Scientist: The target is a VOC family protein from Pseudomonadota: MSAIFHLSFPVRDLEEAVRFYTTVLGGVAGRREDLWADVALFGAQLTLQYVPGDVLDPMPRSRHFGATVPWHDWEKLVESLADFVEPPRIDHRGTELEQAKAIVKDPSGNLIELKAYRDTRAVLGELAQ

The starting minibinder is: QRLEFSPDFYDFLMENMRTAYADLEEFLREKGGGLTEEKKEALYANFFSFFLSNARAAYRAYQ

Folding the sequences together gives this model.
Amino acid sequence: MSAIFHLSFPVRDLEEAVRFYTTVLGGVAGRREDLWADVALFGAQLTLQYVPGDVLDPMPRSRHFGATVPWHDWEKLVESLADFVEPPRIDHRGTELEQAKAIVKDPSGNLIELKAYRDTRAVLGELAQ
Amino acid sequence: QRLEFSPDFYDFLMENMRTAYADLEEFLREKGGGLTEEKKEALYANFFSFFLSNARAAYRAYQ
């Protein structure tokens, strides 16, 4: 199956959200309408929905999306981001289980978790390849 | 040299990049007053790296 993962979520200001996902995260802007916009990010199709009334404040930590990225890309991402709800940290330093984590807010408070593993085969098992 | 992208997709990406790059320039002009030139250069480099990565992923998904 060659599916493209799709995720849709509310934003409180469409222009602000599009700028965050394209400028800060380098996503590729797709279709754009008055009340929603598509951005290609992390190999997925994100749809930013202008529905400010659906934006939770505070956003529950269990409601997040994100990506596991190569370690060097994780370092660049945390260098370029601000507004962390979980500051960048590295767990299990010096072992094969070494992993990097961070959670950042977008301008609407949606949570984005960024992860990297020193050795993805040691942590992700068969899902790593 | 063989193109990594089709001409139509390449044109789409270049317009995307122009818009996003202009927004980054404006953001740094307005909010980057405490940043060193070295830090600003890193943020531009990171943007291009992220954009290229996302563009390649999007292109593969369309093929």

Where does it sit?

Colleague: Its two helices cover the target's helical residues around Thr23 and Lys76, and strand residues including Val28 and Ala40. All structures and binding outcomes here are computed predictions, not measurements. Each trial alters the incumbent, the best binder so far.

Scientist: Take L24F with F51I. Is predicted binding stronger or weaker?

Colleague: Much weaker. Binder Leu24 packs against target Thr23, and Phe51 against target Val28. The variant has no reliable pose, so either reshaped hydrophobic side chain could be responsible.

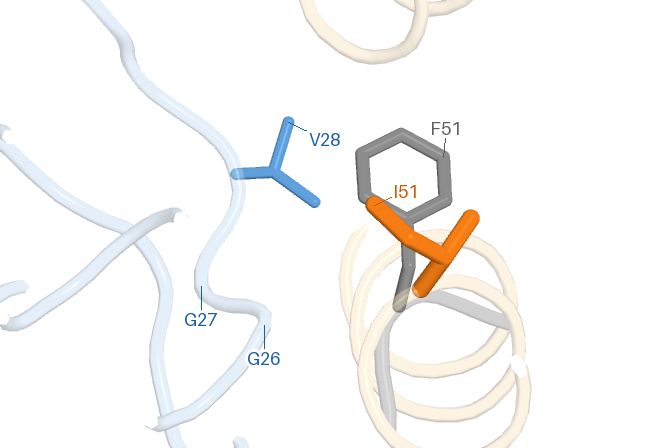
F51I overlaid on the earlier pose near target Gly27 and Val28, with the old side chain gray, the new orange and the target blue. Throughout, dashed lines are the polar contacts of just the one model drawn; some don't hold up in repeat predictions, and the text doesn't count them.

Scientist: Is the A42Q, N46Q variant a poorer predicted binder?

Colleague: Yes, far poorer, with no dependable placement. Binder Ala42 grazes target Glu79, while Asn46 hydrogen-bonds to target Glu79, Ser80 and the Lys76 backbone. Longer side chains may not fit there.

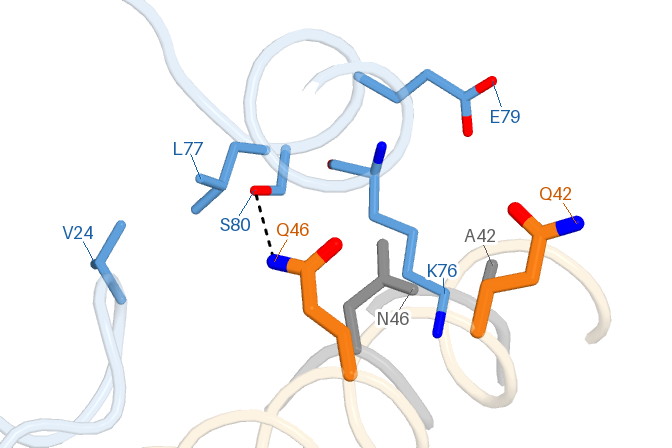
A42Q and N46Q near target Lys76, Glu79 and Ser80.

Scientist: Does K39E with F51L strengthen or weaken the modelled complex?

Colleague: It weakens it greatly, leaving the pose uncertain. Glutamate cannot replace binder Lys39's hydrogen bond to the target's Glu79 backbone, and leucine offers target Val28 less surface than phenylalanine.

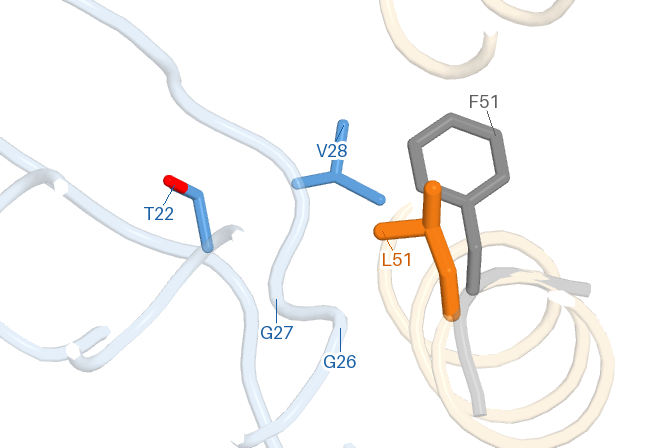
F51L overlaid on the earlier pose near target Gly26 and Val28.

Scientist: Is D23Y with A58K a predicted improvement?

Colleague: No, a large step backward, without a trustworthy pose. Binder Asp23 only brushes target Arg19 and Thr23, as Ala58 does target Ala40. Those light contacts don't explain it, though added bulk might.

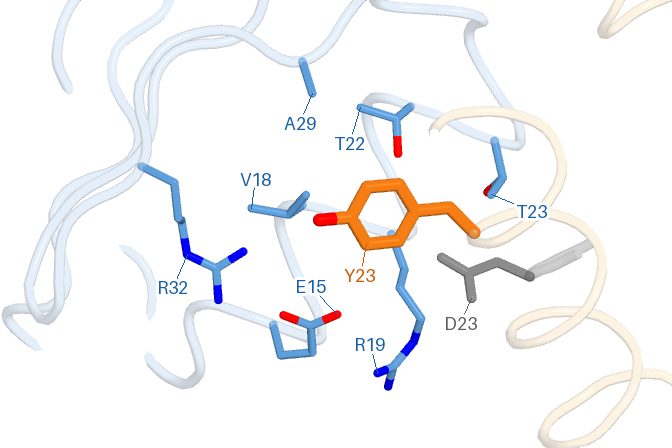
D23Y near target Arg19, Thr22 and Thr23.

Scientist: Should I expect N16K with A61L to boost binding?

Colleague: Yes, a boost is likely, and both carry forward. In the first helix, Lys16 still packs against target Val28 and Ala29, though asparagine's backbone hydrogen bond goes. In the second, Leu61 reaches beyond target Ile4 to Gln45, perhaps filling space alanine leaves empty.

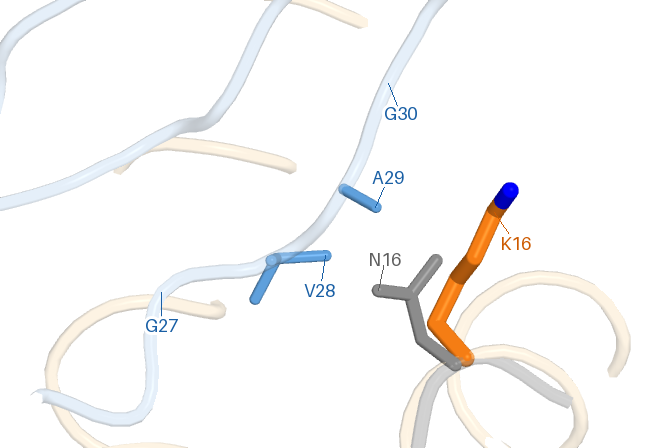
N16K near target Val28 and Ala29.

Scientist: With E26H and F47Y, is predicted binding stronger or weaker?

Colleague: Weaker. Binder Tyr47 keeps phenylalanine's contact with target Thr23 and adds Gly26, but His26 loses glutamate's salt bridge to target Arg19. The missing charge is a plausible cause.

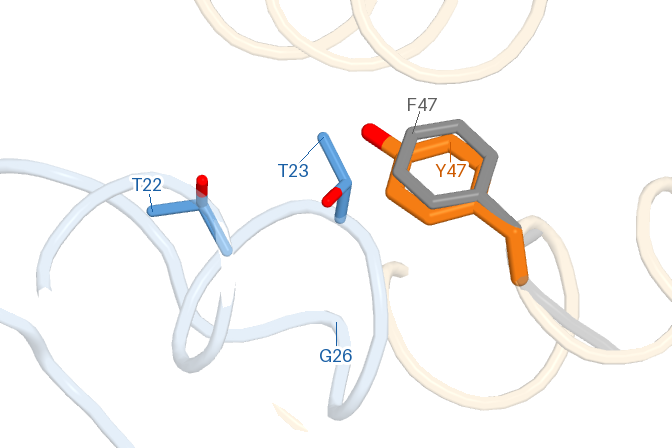
F47Y near target Thr23 and Gly26.

Scientist: Is the A20Y, F47W variant a poorer predicted binder?

Colleague: Yes, by far. Both keep their packing and add backbone hydrogen bonds, Tyr20 to target Gly27 and Ala29, Trp47 to target Thr22 and Thr23. But binder Leu13 leaves target Val28, suggesting the larger rings displace the first helix.

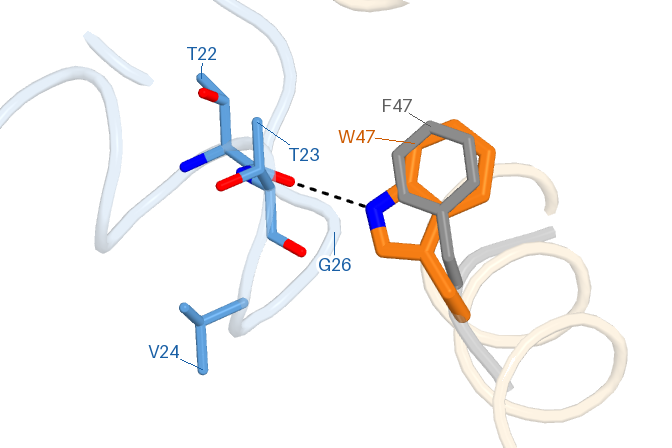
F47W near target Thr22, Thr23 and Gly26.

Scientist: Does K39N with A42D strengthen or weaken the modelled complex?

Colleague: It weakens it. Binder Lys39's backbone hydrogen bond and Ala42's light contact, both with target Glu79, disappear. Asparagine may be too short, and aspartate may repel that glutamate.

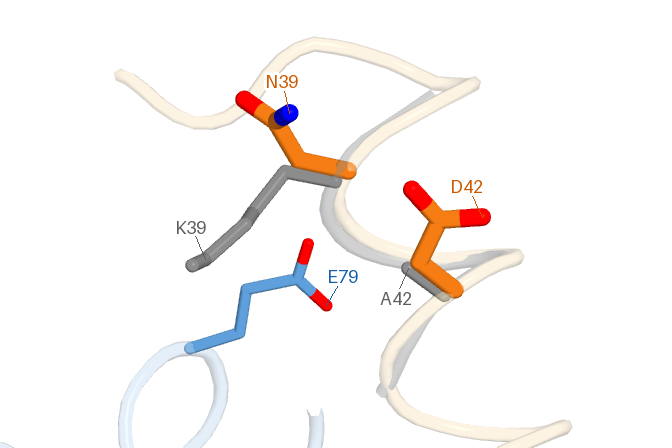
K39N and A42D near target Glu79.

Scientist: Is A20I with F47D a predicted improvement?

Colleague: No, a major setback, with no reliable pose. Isoleucine may crowd target Thr22, where binder Ala20 sits, while aspartate puts a charge where Phe47 covers target Thr23.

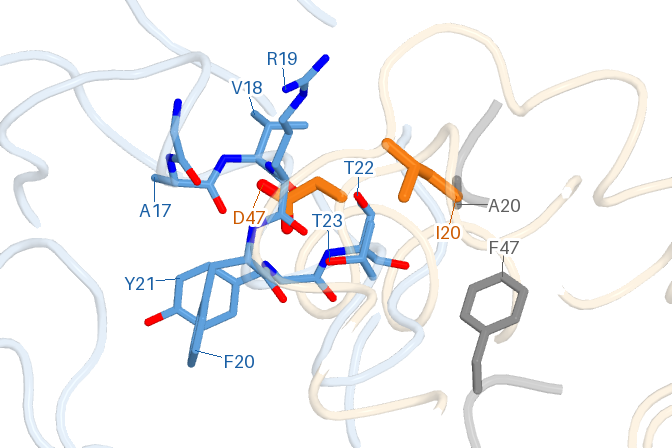
A20I and F47D overlaid on the earlier pose near target Thr22 and Thr23.

Scientist: Should I expect a boost from D23E with A57T?

Colleague: Yes, one is predicted, and both join the incumbent. Binder Asp23 merely touches target Arg19, whereas the longer glutamate forms a salt bridge. Thr57 extends alanine's contact with target Gly43 to Ala40 and Ala44. Either could supply the gain.

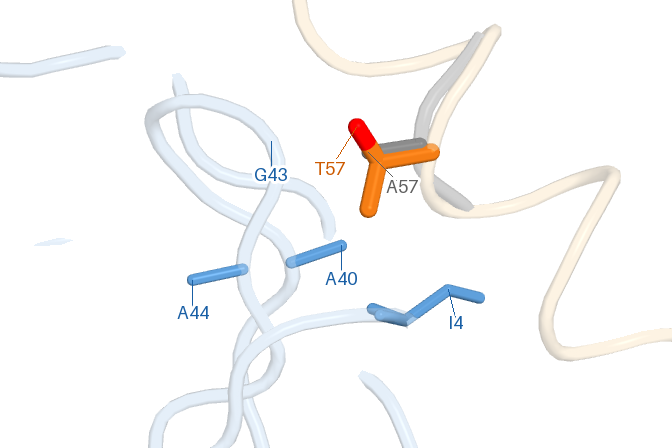
A57T near target Ala40, Gly43 and Ala44.

Scientist: For F12Y with L43W, is predicted binding stronger or weaker?

Colleague: Weaker. Tyr12 turns a glancing contact into a hydrogen bond with the target's Ala29 backbone, and Trp43 adds target Val24 to leucine's Ser80 contact. However, binder Lys39 and Asn46 lose their bonds to target Glu79, possibly through crowding.

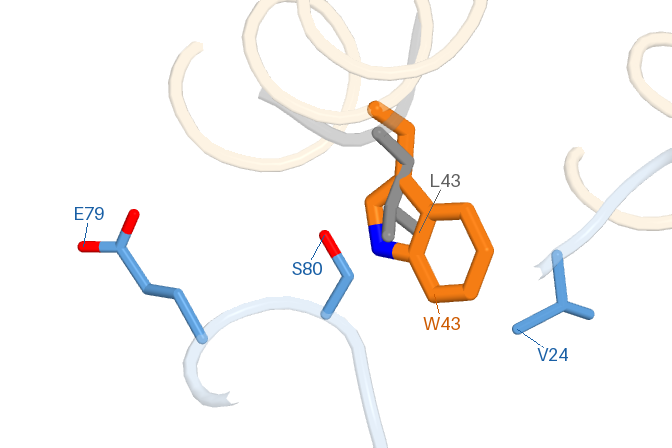
L43W near target Val24, Glu79 and Ser80.

Scientist: Is the A20I, F50R variant a poorer predicted binder?

Colleague: Yes, much poorer. Ile20 still meets target Thr22, but Arg50 keeps only Leu77 from phenylalanine's patch of target Leu25, Lys76 and Leu77. Binder Leu13 and Glu23 also lose their contacts, hinting at a shifted first helix.

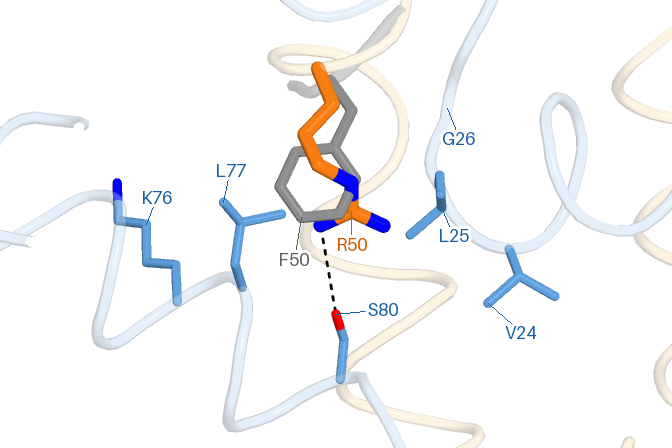
F50R near target Leu25, Lys76 and Leu77.

Scientist: Does F47T with R60S strengthen or weaken the modelled complex?

Colleague: It weakens it sharply, and no dependable pose emerges. The substitutions remove the ring covering target Thr23 and Gly26, and the arginine that bonds to the backbone of target Ser2 and Ala3. Their effects can't be separated.

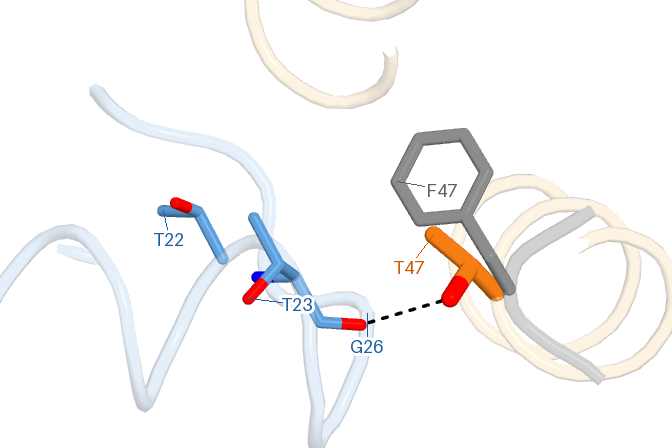
F47T near target Thr22, Thr23 and Gly26.

Scientist: Is K16M with F47Y a predicted improvement?

Colleague: No, a big step backward. Met16 keeps target Val28 but loses Ala29, Tyr47 has no stable contact, and binder Glu23's salt bridge goes. Tyrosine does touch the target in the earlier F47Y trial, so its placement seems context-dependent.

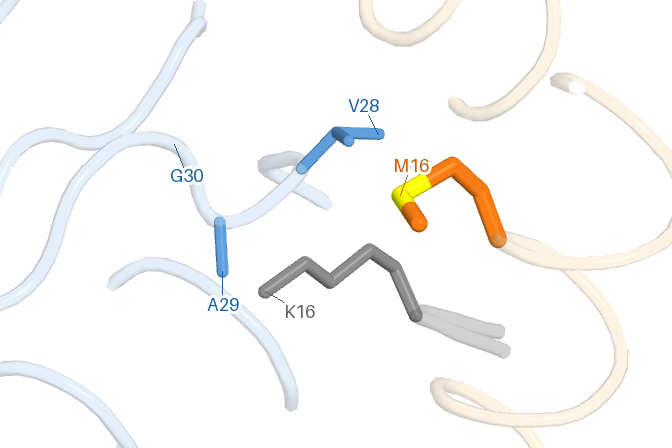
K16M near target Val28 and Ala29.

Scientist: Should I expect L35Y with R60A to boost binding?

Colleague: Yes, a boost is likely, and both are kept. In the binder's loop, Leu35 has no lasting contact, whereas tyrosine packs on target Ala82 and hydrogen-bonds to the Ser80 backbone. Binder Lys31 also pairs with target Asp83. These gains seem to outweigh hydrogen bonds lost at binder positions 46, 49 and 60, where alanine only skims target Ile4.

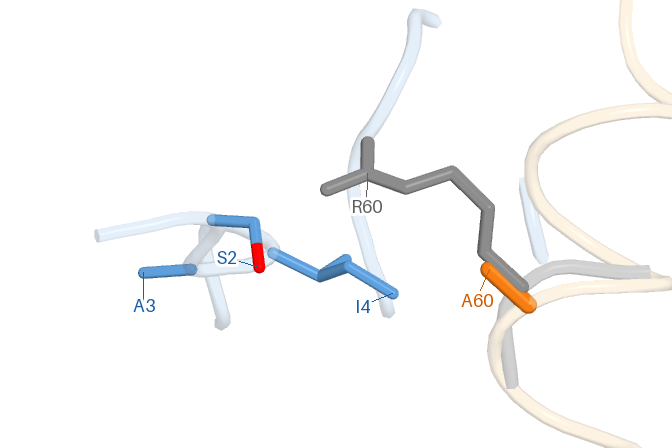
R60A near target Ser2, Ala3 and Ile4.

Scientist: With K39Q and F50R, is predicted binding stronger or weaker?

Colleague: Weaker. Binder Lys39 bonds to the backbone of target Val78, Glu79 and Leu81, and neutral glutamine retains only Leu81. Arg50 leaves target Lys76 and Leu77 to bond with the backbone of target Thr23 and Val24.

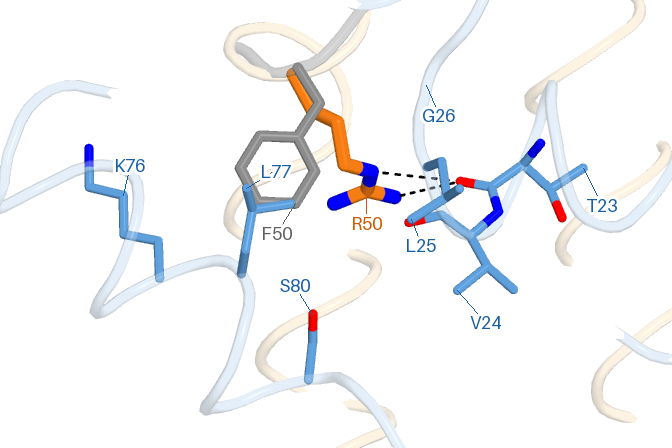
F50R near target Thr23, Val24, Lys76 and Leu77.

Scientist: Is the F27L, L61S variant a poorer predicted binder?

Colleague: Yes, far poorer, with no credible pose. Binder Phe27 covers target Arg19, Phe20 and Val24, and Leu61 covers target Ile4 and Gln45. Shrinking both probably sacrifices too much packing.

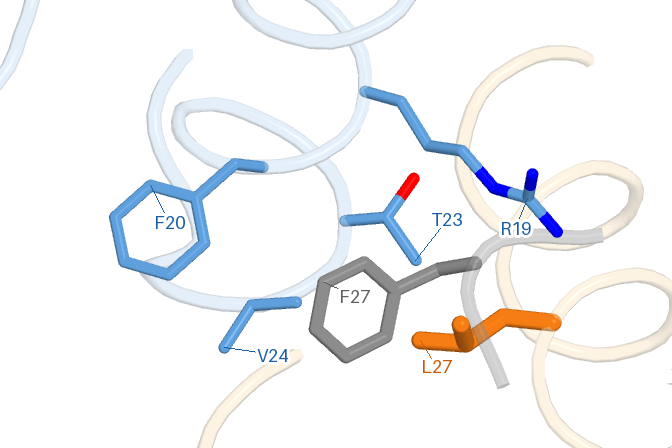
F27L near target Arg19, Phe20 and Val24.

Scientist: Does M17Y with F27Y strengthen or weaken the modelled complex?

Colleague: It weakens it. Binder position 17 has no steady target contact either way, and Tyr27 keeps phenylalanine's partners. Binder Ala20 and Ala42 lose some packing, but the cause is unclear.

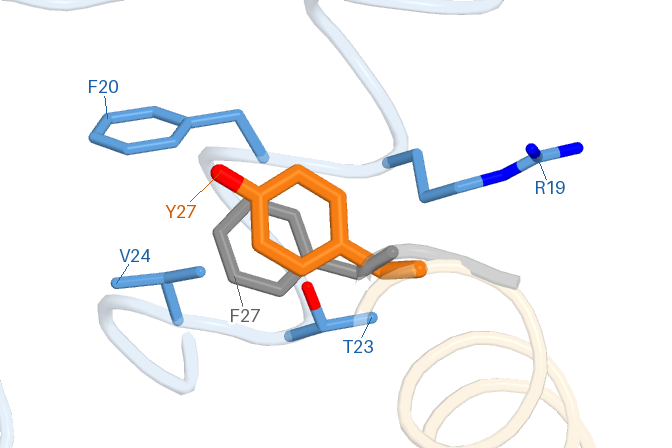
F27Y near target Arg19, Phe20 and Val24.

Scientist: Is L43Q with F50R a predicted improvement?

Colleague: No, it's on par, so the incumbent stays. Gln43 keeps leucine's packing on target Val24 and Ser80 and adds hydrogen bonds to Ser80. Arg50 again trades phenylalanine's packing for bonds to the target's Thr23 and Val24 backbone. Arginine's cost, if any, apparently depends on the accompanying substitutions.

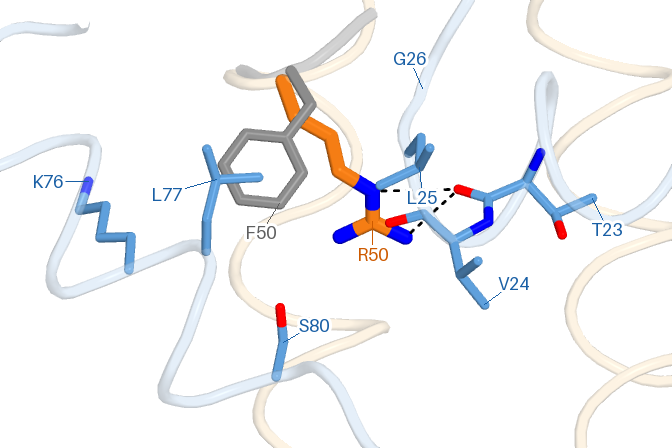
F50R near target Thr23, Val24 and Leu25.

Scientist: Which design is best overall?

Colleague: The one carrying N16K, D23E, L35Y, A57T, R60A and A61L, predicted to bind far better than the start, with a confidently modelled interface: QRLEFSPDFYDFLMEKMRTAYAELEEFLREKGGGYTEEKKEALYANFFSFFLSNARTAYALYQ

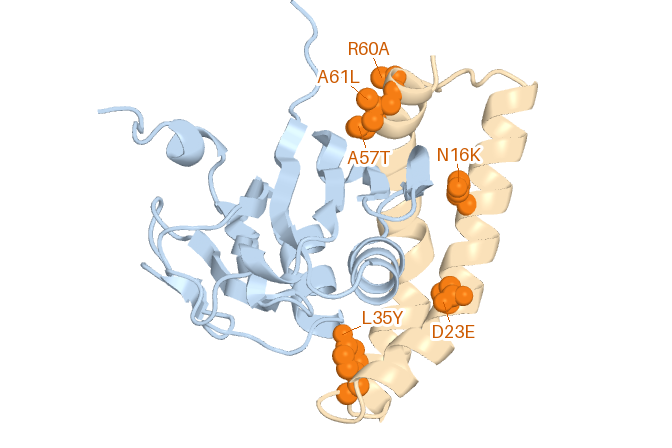
The final complex, with the target pale blue, the binder pale orange and side chains that differ from the start as orange spheres.

Scientist: What does this target want from a binder?

Colleague: The substitutions come in pairs, so individual preferences are inferences. The predictions favor binder phenylalanines at 27, 47 and 51, covering target Phe20, Thr23 and Val28. Position 50 packs on target Lys76 and Leu77 as phenylalanine, though arginine is tolerated alongside Gln43. Small Ala20 suits target Thr22, Lys16 lies along target Val28 and Ala29, and Thr57 and Leu61 extend the packing toward target Ala40 and Ile4.

They also favor glutamates at binder 23 and 26 near target Arg19, with Tyr35, Lys39 and Asn46 bonding to the target backbone between Lys76 and Leu81. Avoid enlarging binder positions 20 and 42, removing Lys39's charge, or replacing Phe47 or Phe51, and distrust new hydrogen bonds that cost established packing.